The starting design was a 71-residue helical minibinder, modelled against the protein component of ribonuclease P from Dermabacteraceae.

Target: MIVHLAVLSSPEVKRIQEEPRVGFVVSKKVGNSVVRSRTKRRLREIMRARLDSLPAYASVIVRTRAGINEIDHDTLVGEVDSALASALRKLERRTAKKEGAQG

Starting binder: QLDIDPIFRFILNALHEMKADGDDEEDIKEFKKEAKKQYVGLFKGLGMSDKKAKKLWDELVSAVEEELADQ

In silico complex, binder last:
């Protein structure tokens, strides 16, 4: 599972965006349309509980791999939390480089 | 001032990572579709017409793909 995360903090975006945007990409390799819809619902419920922990003005896309559809709830929550933590570390490193490089 | 560089970098880095992971064209299309939904929605929220927002998105994706081809 991969979480892709961006933060848009320009003044224009700050005026209109009150909540993070979260979307889901479930690979066709996960299963048929019924299996993918169920997987998307499971991930959406988990991410809904985590909206308050996301950066303000965040754009988030949660991308799944094959095999995610049969994981029990507690394991799936752990996968989401691990992927989200990894994305937040990547964002933190990218922001530090941009600020340092641009002065 | 509107700065689209963070959007450009987000899409560029995501597509680069997906290609390195061996994701096929269909999975990349689905990512672009979801990203288009989020950012066209954002552009419209900023006051752009649907047509202008989609055009800006298409230009952004085209620029990302040119950058990927140069790497």
């Amino acid at each position: 599972m991969i979480v892709h995360l961006a933060v848009l903090s320009s003044p224009e975006v700050k005026r209109i965006q009150e909540e993070p945007r979260v979307g889901f990409v479930v690979s066709k390799k996960v299963g048929n349309s019924v299996v993918r819809s169920r997987t998307k619902r499971r991930l959406r419920e988990i991410m809904r509980a985590r909206l308050d922990s996301l950066p303000a003005y965040a754009s988030v896309i949660v991308r799944t791999r094959a095999g995610i559809n049969e994981i029990d709830h507690d394991t799936l929550v752990g996968e989401v939390d691990s992927a989200l933590a990894s994305a937040l570390r990547k964002l933190e490193r990218r922001t530090a480089k941009k600020e340092g490089a641009q002065g | 001032q509107l700065d689209i560089d963070p959007i450009f970098r987000f899409i560029l880095n995501a597509l680069h990572e997906m290609k390195a992971d061996g994701d096929d064209e269909e999975d990349i299309k689905e990512f672009k579709k979801e990203a288009k939904k989020q950012y066209v929605g954002l552009f419209k929220g900023l006051g752009m017409s649907d047509k202008k927002a989609k055009k800006l998105w298409d230009e952004l994706v085209s620029a990302v793909e040119e950058e990927l081809a140069d790497q």

Its first two helices lay across the target's strands, with binder F10 and F31 resting on target H4 and I61. Acidic residues around the connecting loop paired with target K28, K29 and R63. All structures and binding outcomes here were computed, not measured. Each round modified the best design so far, called the parent.

## Round 1: D23S, G45E

Together, D23S and G45E were predicted to stabilize the complex. Binder S23 replaced a salt bridge to target R63 with a hydrogen bond. In the second helix, where glycine had only grazed target I16, E45 formed a salt bridge with target R21. That new charge pair plausibly helped, though neither change was tested alone. Both were kept.

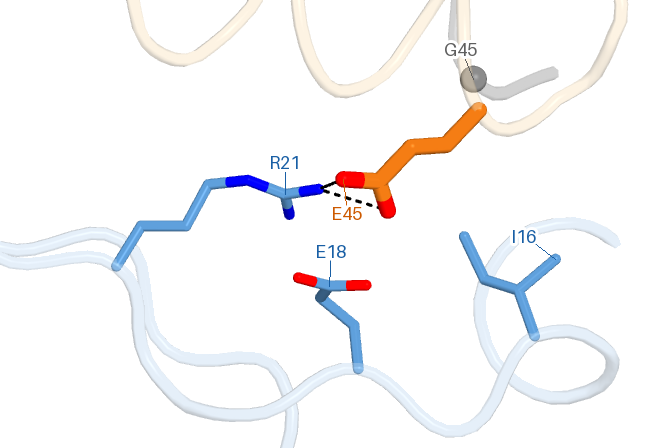
G45E near target I16, E18 and R21, with the old residue gray, the new one orange and the target's residues blue. Each close-up shows one of several predicted models, with close polar atoms joined by dashes; only those that persist from model to model count as bonds in the text.

## Round 2: F10L, E34K, Y39N

Combining F10L, E34K and Y39N sharply diminished predicted binding. Binder L10 shifted from target H4, L5 and A6 toward V7, L8 and R94. Binder K34 held target V25 but lost G23 and I61, while binder N39 lacked the tyrosine's hydrogen bond to target S59. Any of these losses could have been responsible.

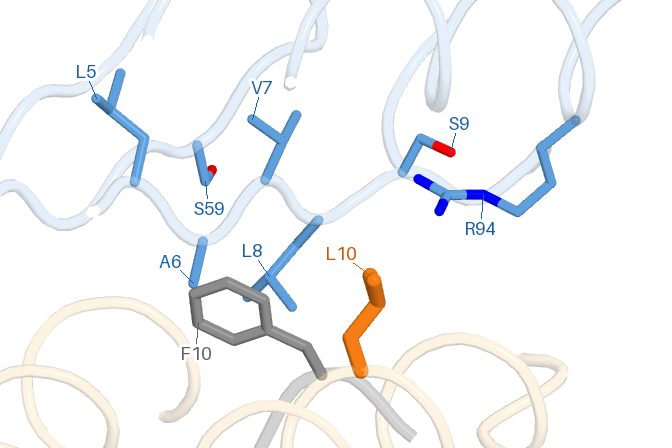
F10L with target L5, A6, V7, L8 and R94.

## Round 3: M18K, E45H

With M18K and E45H, the design underperformed its parent in silico. Binder K18 still lay against target R63, but now brought like charges together. Binder H45 packed on target I16 without the salt bridge to R21. Both changes probably suited these arginines less well.

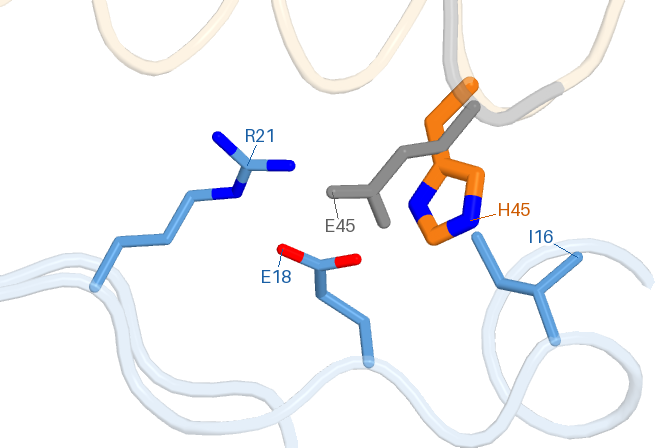
E45H beside target I16, E18 and R21.

## Round 4: D27K

D27K alone was predicted to destabilize the complex severely. Binder D27 had packed against and hydrogen-bonded to target S27. The variant could not be placed reliably, so its contacts are unknown, but repulsion from target K28 and K29 is a reasonable guess.

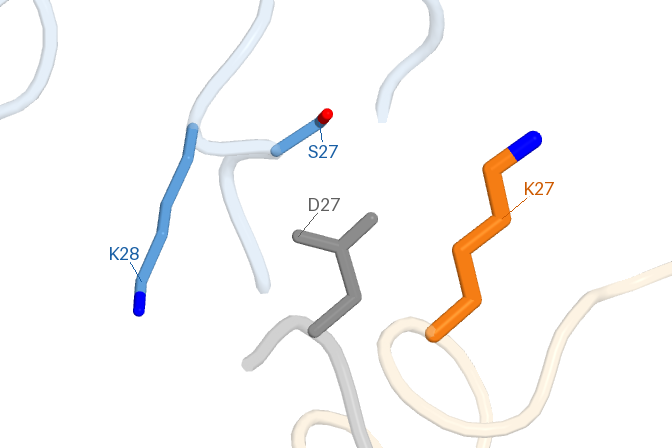
D27K near target S27 and K28.

## Round 5: F31Y

F31Y diminished predicted binding. The binder's ring still packed on target H4 and I61, but binder Q38 and Y39 lost hydrogen bonds to target S59. The added hydroxyl may have fitted poorly and shifted the helix.

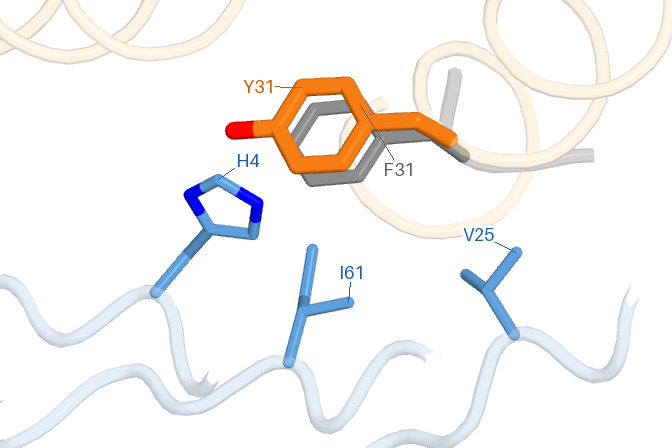
F31Y among target H4, V25 and I61.

## Round 6: M18W, S23K

The variant carrying M18W and S23K underperformed by a wide margin in silico. Binder W18 reached target H4 as well as R63, whereas binder K23 gave up the serine's hydrogen bond to that arginine. Excess bulk or the new positive charge could explain the drop.

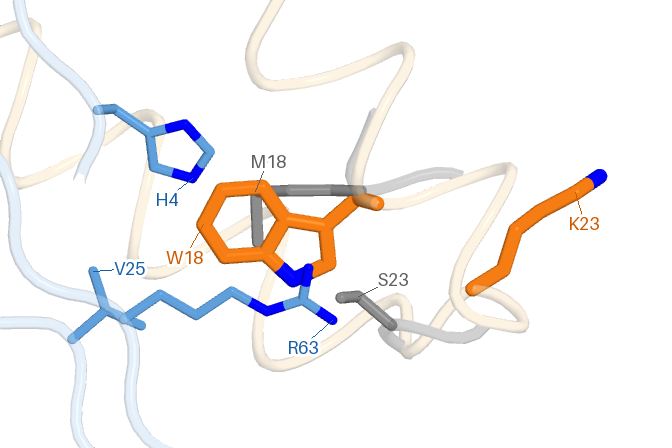
M18W and S23K with target H4, V25 and R63.

## Round 7: D3L, E30L

D3L plus E30L boosted predicted binding. Near the binder's N-terminus, L3 brushed target S10 and V13, where aspartate had made no lasting contact. In the second helix, L30 extended a light touch on target V25 to V26, S27, K28 and R36. Such faint contacts explain little, although leucine's preference for helices may have contributed. This became the parent.

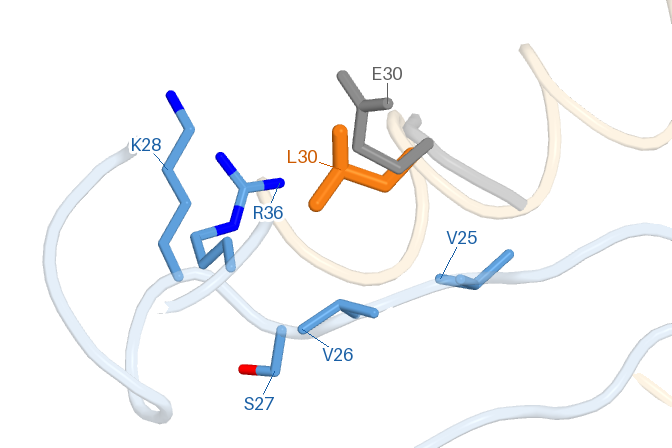
E30L alongside target V25 through K28 and R36.

## Round 8: M18Y, E34L

A large destabilization was predicted for M18Y with E34L. Binder Y18 stayed on target R63, and binder L34 traded target V25 for F24 while retaining G23 and I61. Elsewhere, binder D21 lost target R65 and binder F31 left target H4, suggesting a less favorable seating.

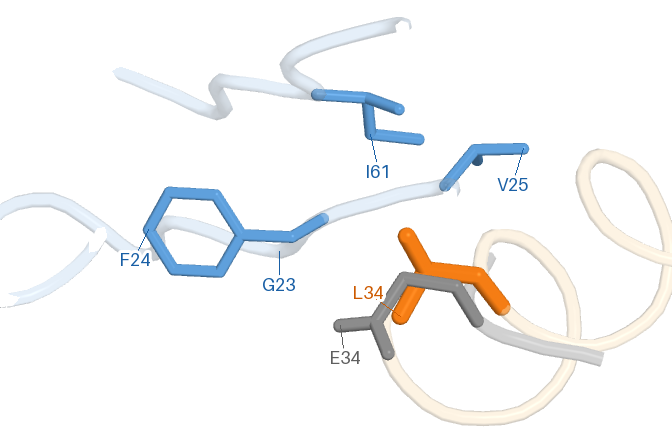
E34L over target G23, F24, V25 and I61.

## Round 9: Q38M

On its own, Q38M outperformed the parent in silico. The binder's glutamine had hydrogen-bonded to the backbone of target V60, whereas methionine packed across target R21, V22, S59 and I61. Binder E34 also gained a hydrogen bond to the backbone of target F24. A flexible, nonpolar side chain apparently suited these strands better, and M38 was carried forward.

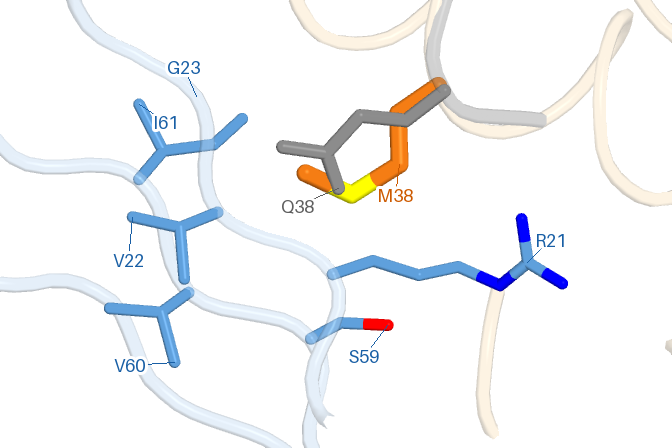
Q38M against target R21, V22, S59, V60 and I61.

## Round 10: N13R, A14Q

Predicted binding fell steeply with N13R and A14Q. Binder R13 pressed a positive charge against target R94, which asparagine had scarcely touched. Binder Q14 added a hydrogen bond to target H4, but binder F31 lost that histidine and binder E17 lost its salt bridge to target K90. Repulsion, crowding or both seem likely.

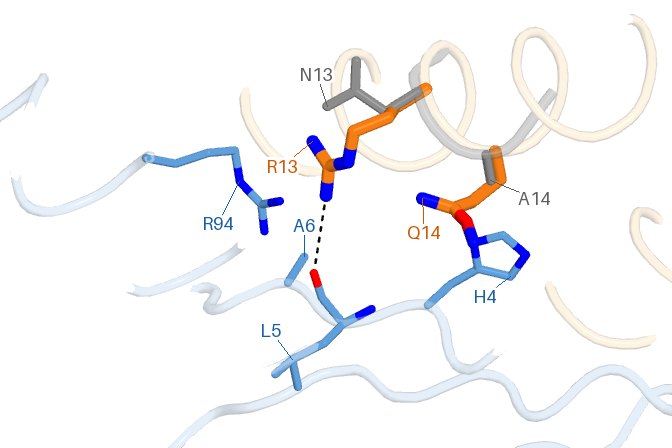
A14Q and N13R with target H4, L5, A6 and R94.

## Round 11: R9N, D24S

R9N and D24S left predicted binding essentially unchanged. Binder position 9 had no consistent contact either way. In the loop, S24 gave up the salt bridge to target K29, which therefore looked dispensable. The parent was retained.

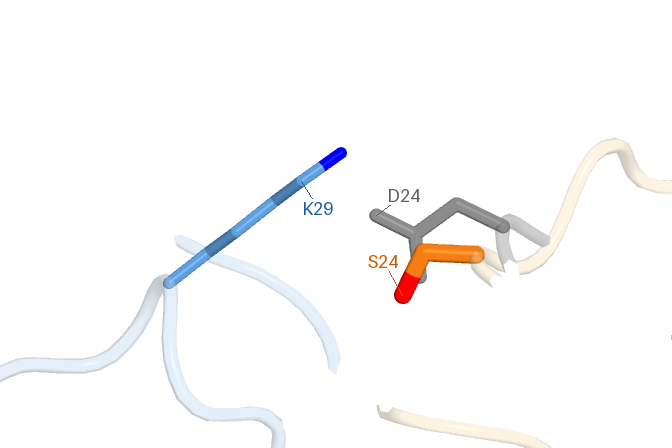
D24S near target K29.

## Round 12: P6E, Y39H, V61I

The combination of P6E, Y39H and V61I matched the parent in silico and was not kept. Binder E6 preserved proline's packing on target L8 and added hydrogen bonds to S9 and the backbone of S9 and S10. Binder H39 lost the tyrosine's packing and hydrogen bond to target S59, while binder position 61 remained off the interface. A gain and a loss may have cancelled.

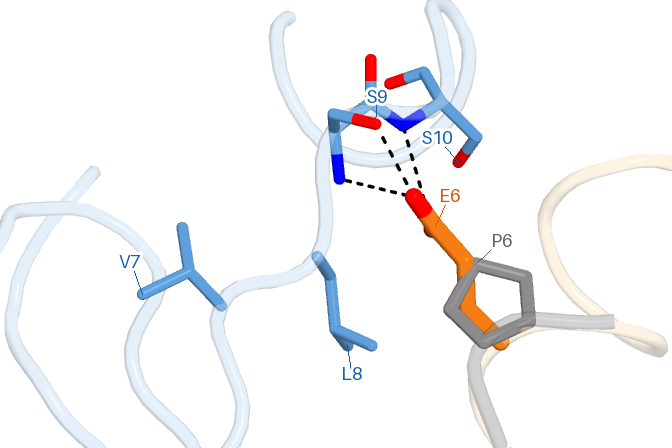
P6E beside target V7, L8, S9 and S10.

## Round 13: N13E, D27E

N13E with D27E had no clear effect on predicted stability, so the parent stayed. Binder E13 formed a salt bridge with target R94. Binder E27 lost the hydrogen bond to target S27 but still paired with K29. Acids appeared tolerable at both positions, unlike the basic residues tried earlier.

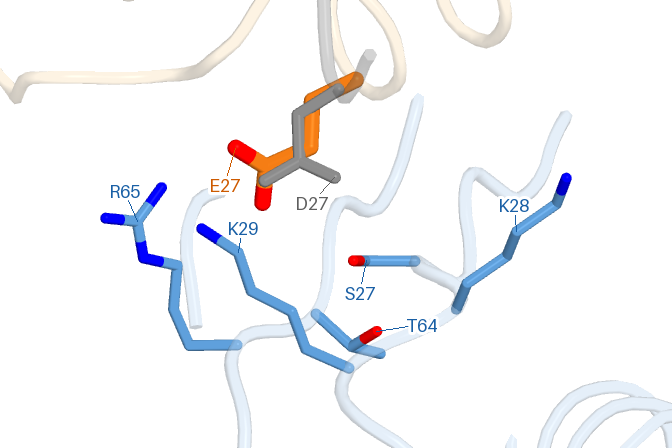
D27E near target S27, K28, K29 and R65.

## Round 14: Q1S, P6E, K33Q

Q1S, P6E and K33Q were jointly predicted to boost binding, and all were adopted. Binder E6 again hydrogen-bonded to the target's S9–S10 loop, this time with binder Y39 still present. Binder S1 only skimmed target E12, and binder position 33 had no steady partner before or after. E6 is the likeliest contributor, though it was never isolated.

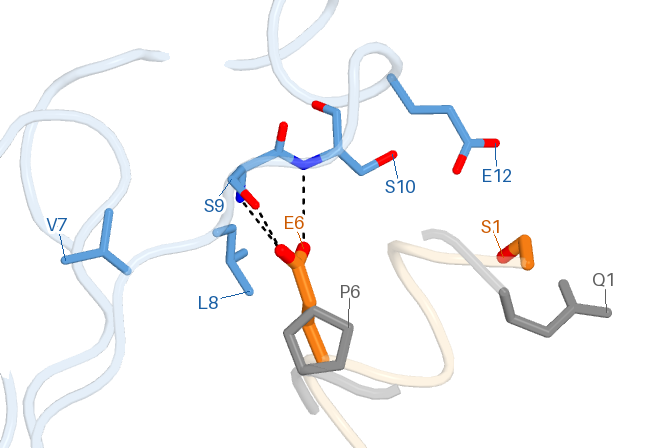
P6E and Q1S with target L8, S9, S10 and E12.

## Round 15: F31L, L46F

In silico, F31L with L46F performed about as well as the parent, which was retained. Binder L31 kept target V25 and I61 but no longer reached H4. Binder F46 stayed on target I16 and exchanged R15 for E12 and V13. Position 31 thus seemed to need nonpolar packing more than an aromatic ring.

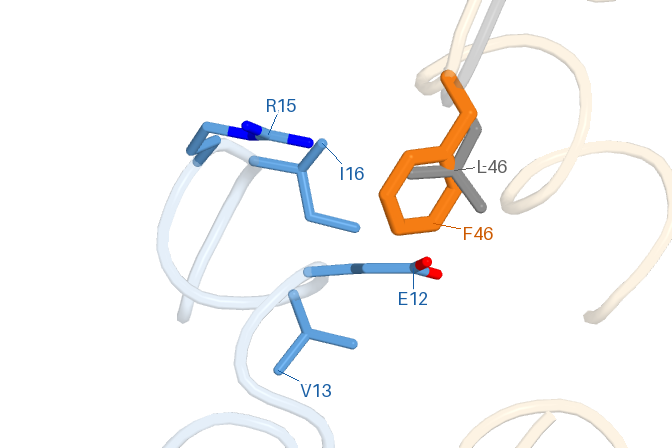
L46F among target E12, V13, R15 and I16.

## Round 16: E26S

E26S neither boosted nor diminished predicted binding appreciably, and was set aside. The binder's glutamate had packed and formed a salt bridge with target K28, which serine hardly reached. That charge pair evidently added little.

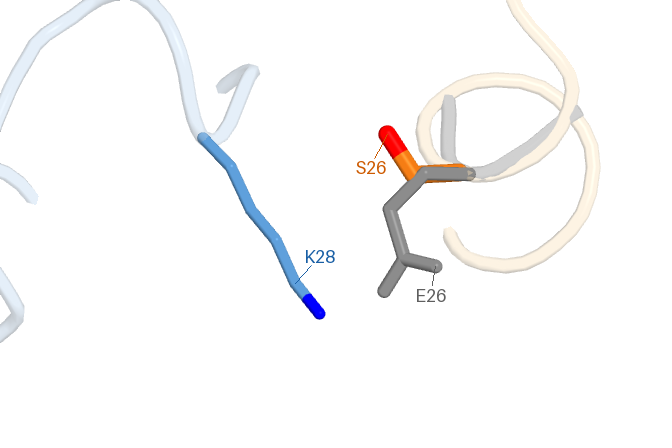
E26S next to target K28.

## Round 17: E45D

Predicted stability held steady with E45D, leaving the parent in place. The binder's shorter acid lost packing on target I16 and a hydrogen bond to the backbone of Q17, but kept the salt bridge to R21. Charge seemed to matter more than length here.

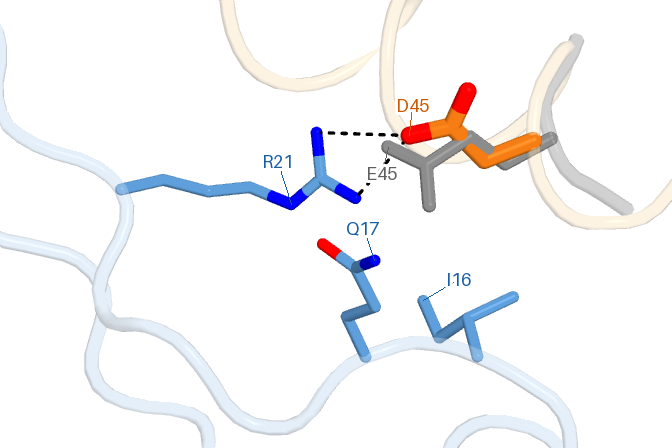
E45D with target I16, Q17 and R21.

## Round 18: F10W, F31W

F10W and F31W together were predicted to destabilize the complex greatly. Binder W10 lost the phenylalanine's contacts with target L5 and S59, and binder W31 lost target H4. The larger rings probably could not both fit around target I61.

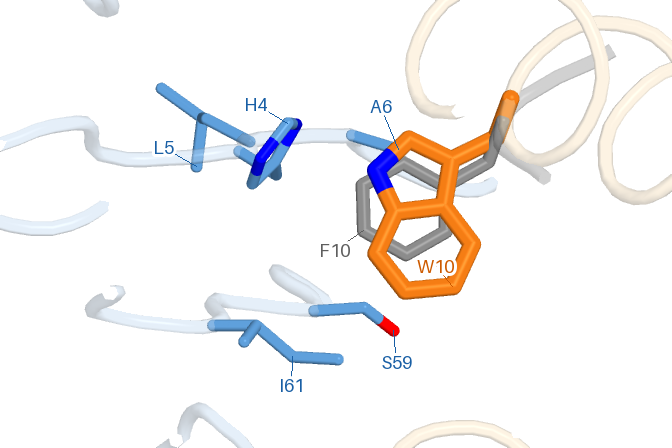
F10W against target H4, L5, A6, S59 and I61.

## The resulting design

The best design came from round 14 and carried Q1S, D3L, P6E, D23S, E30L, K33Q, Q38M and G45E. It far outperformed the start in silico, with a confidently predicted interface.

Final binder: SLLIDEIFRFILNALHEMKADGSDEEDIKLFKQEAKKMYVGLFKELGMSDKKAKKLWDELVSAVEEELADQ

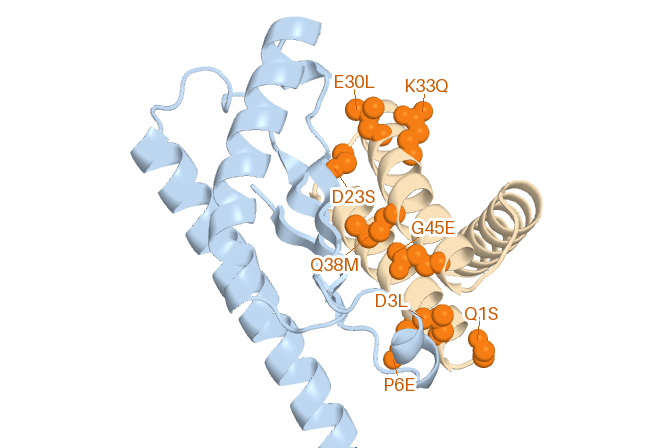
The final complex, with the target pale blue, the binder pale orange and side chains that differ from the start as orange spheres.

## What the predictions favor

The predictions favor close-fitting nonpolar side chains over the target's strands around H4, V25, S59 and I61. On the binder, that means phenylalanine at 10, phenylalanine or possibly leucine at 31, and methionine at 38, the only improvement shown in isolation. Tyrosine at 31 and paired tryptophans at 10 and 31 are best avoided. Every variant replacing binder A14, M18 or E34 fared worse, although each carried other changes too.

Around that core, the models favor an acid at binder 45 for target R21, an acid at binder 27 near target S27 and K29, and probably glutamate at binder 6 for the target's S9–S10 loop. The salt bridges from binder 24 and 26 appear optional. Positive charge facing this basic surface is disfavored, most clearly at binder 27 and, with less certainty, at 13, 18, 23 and 34.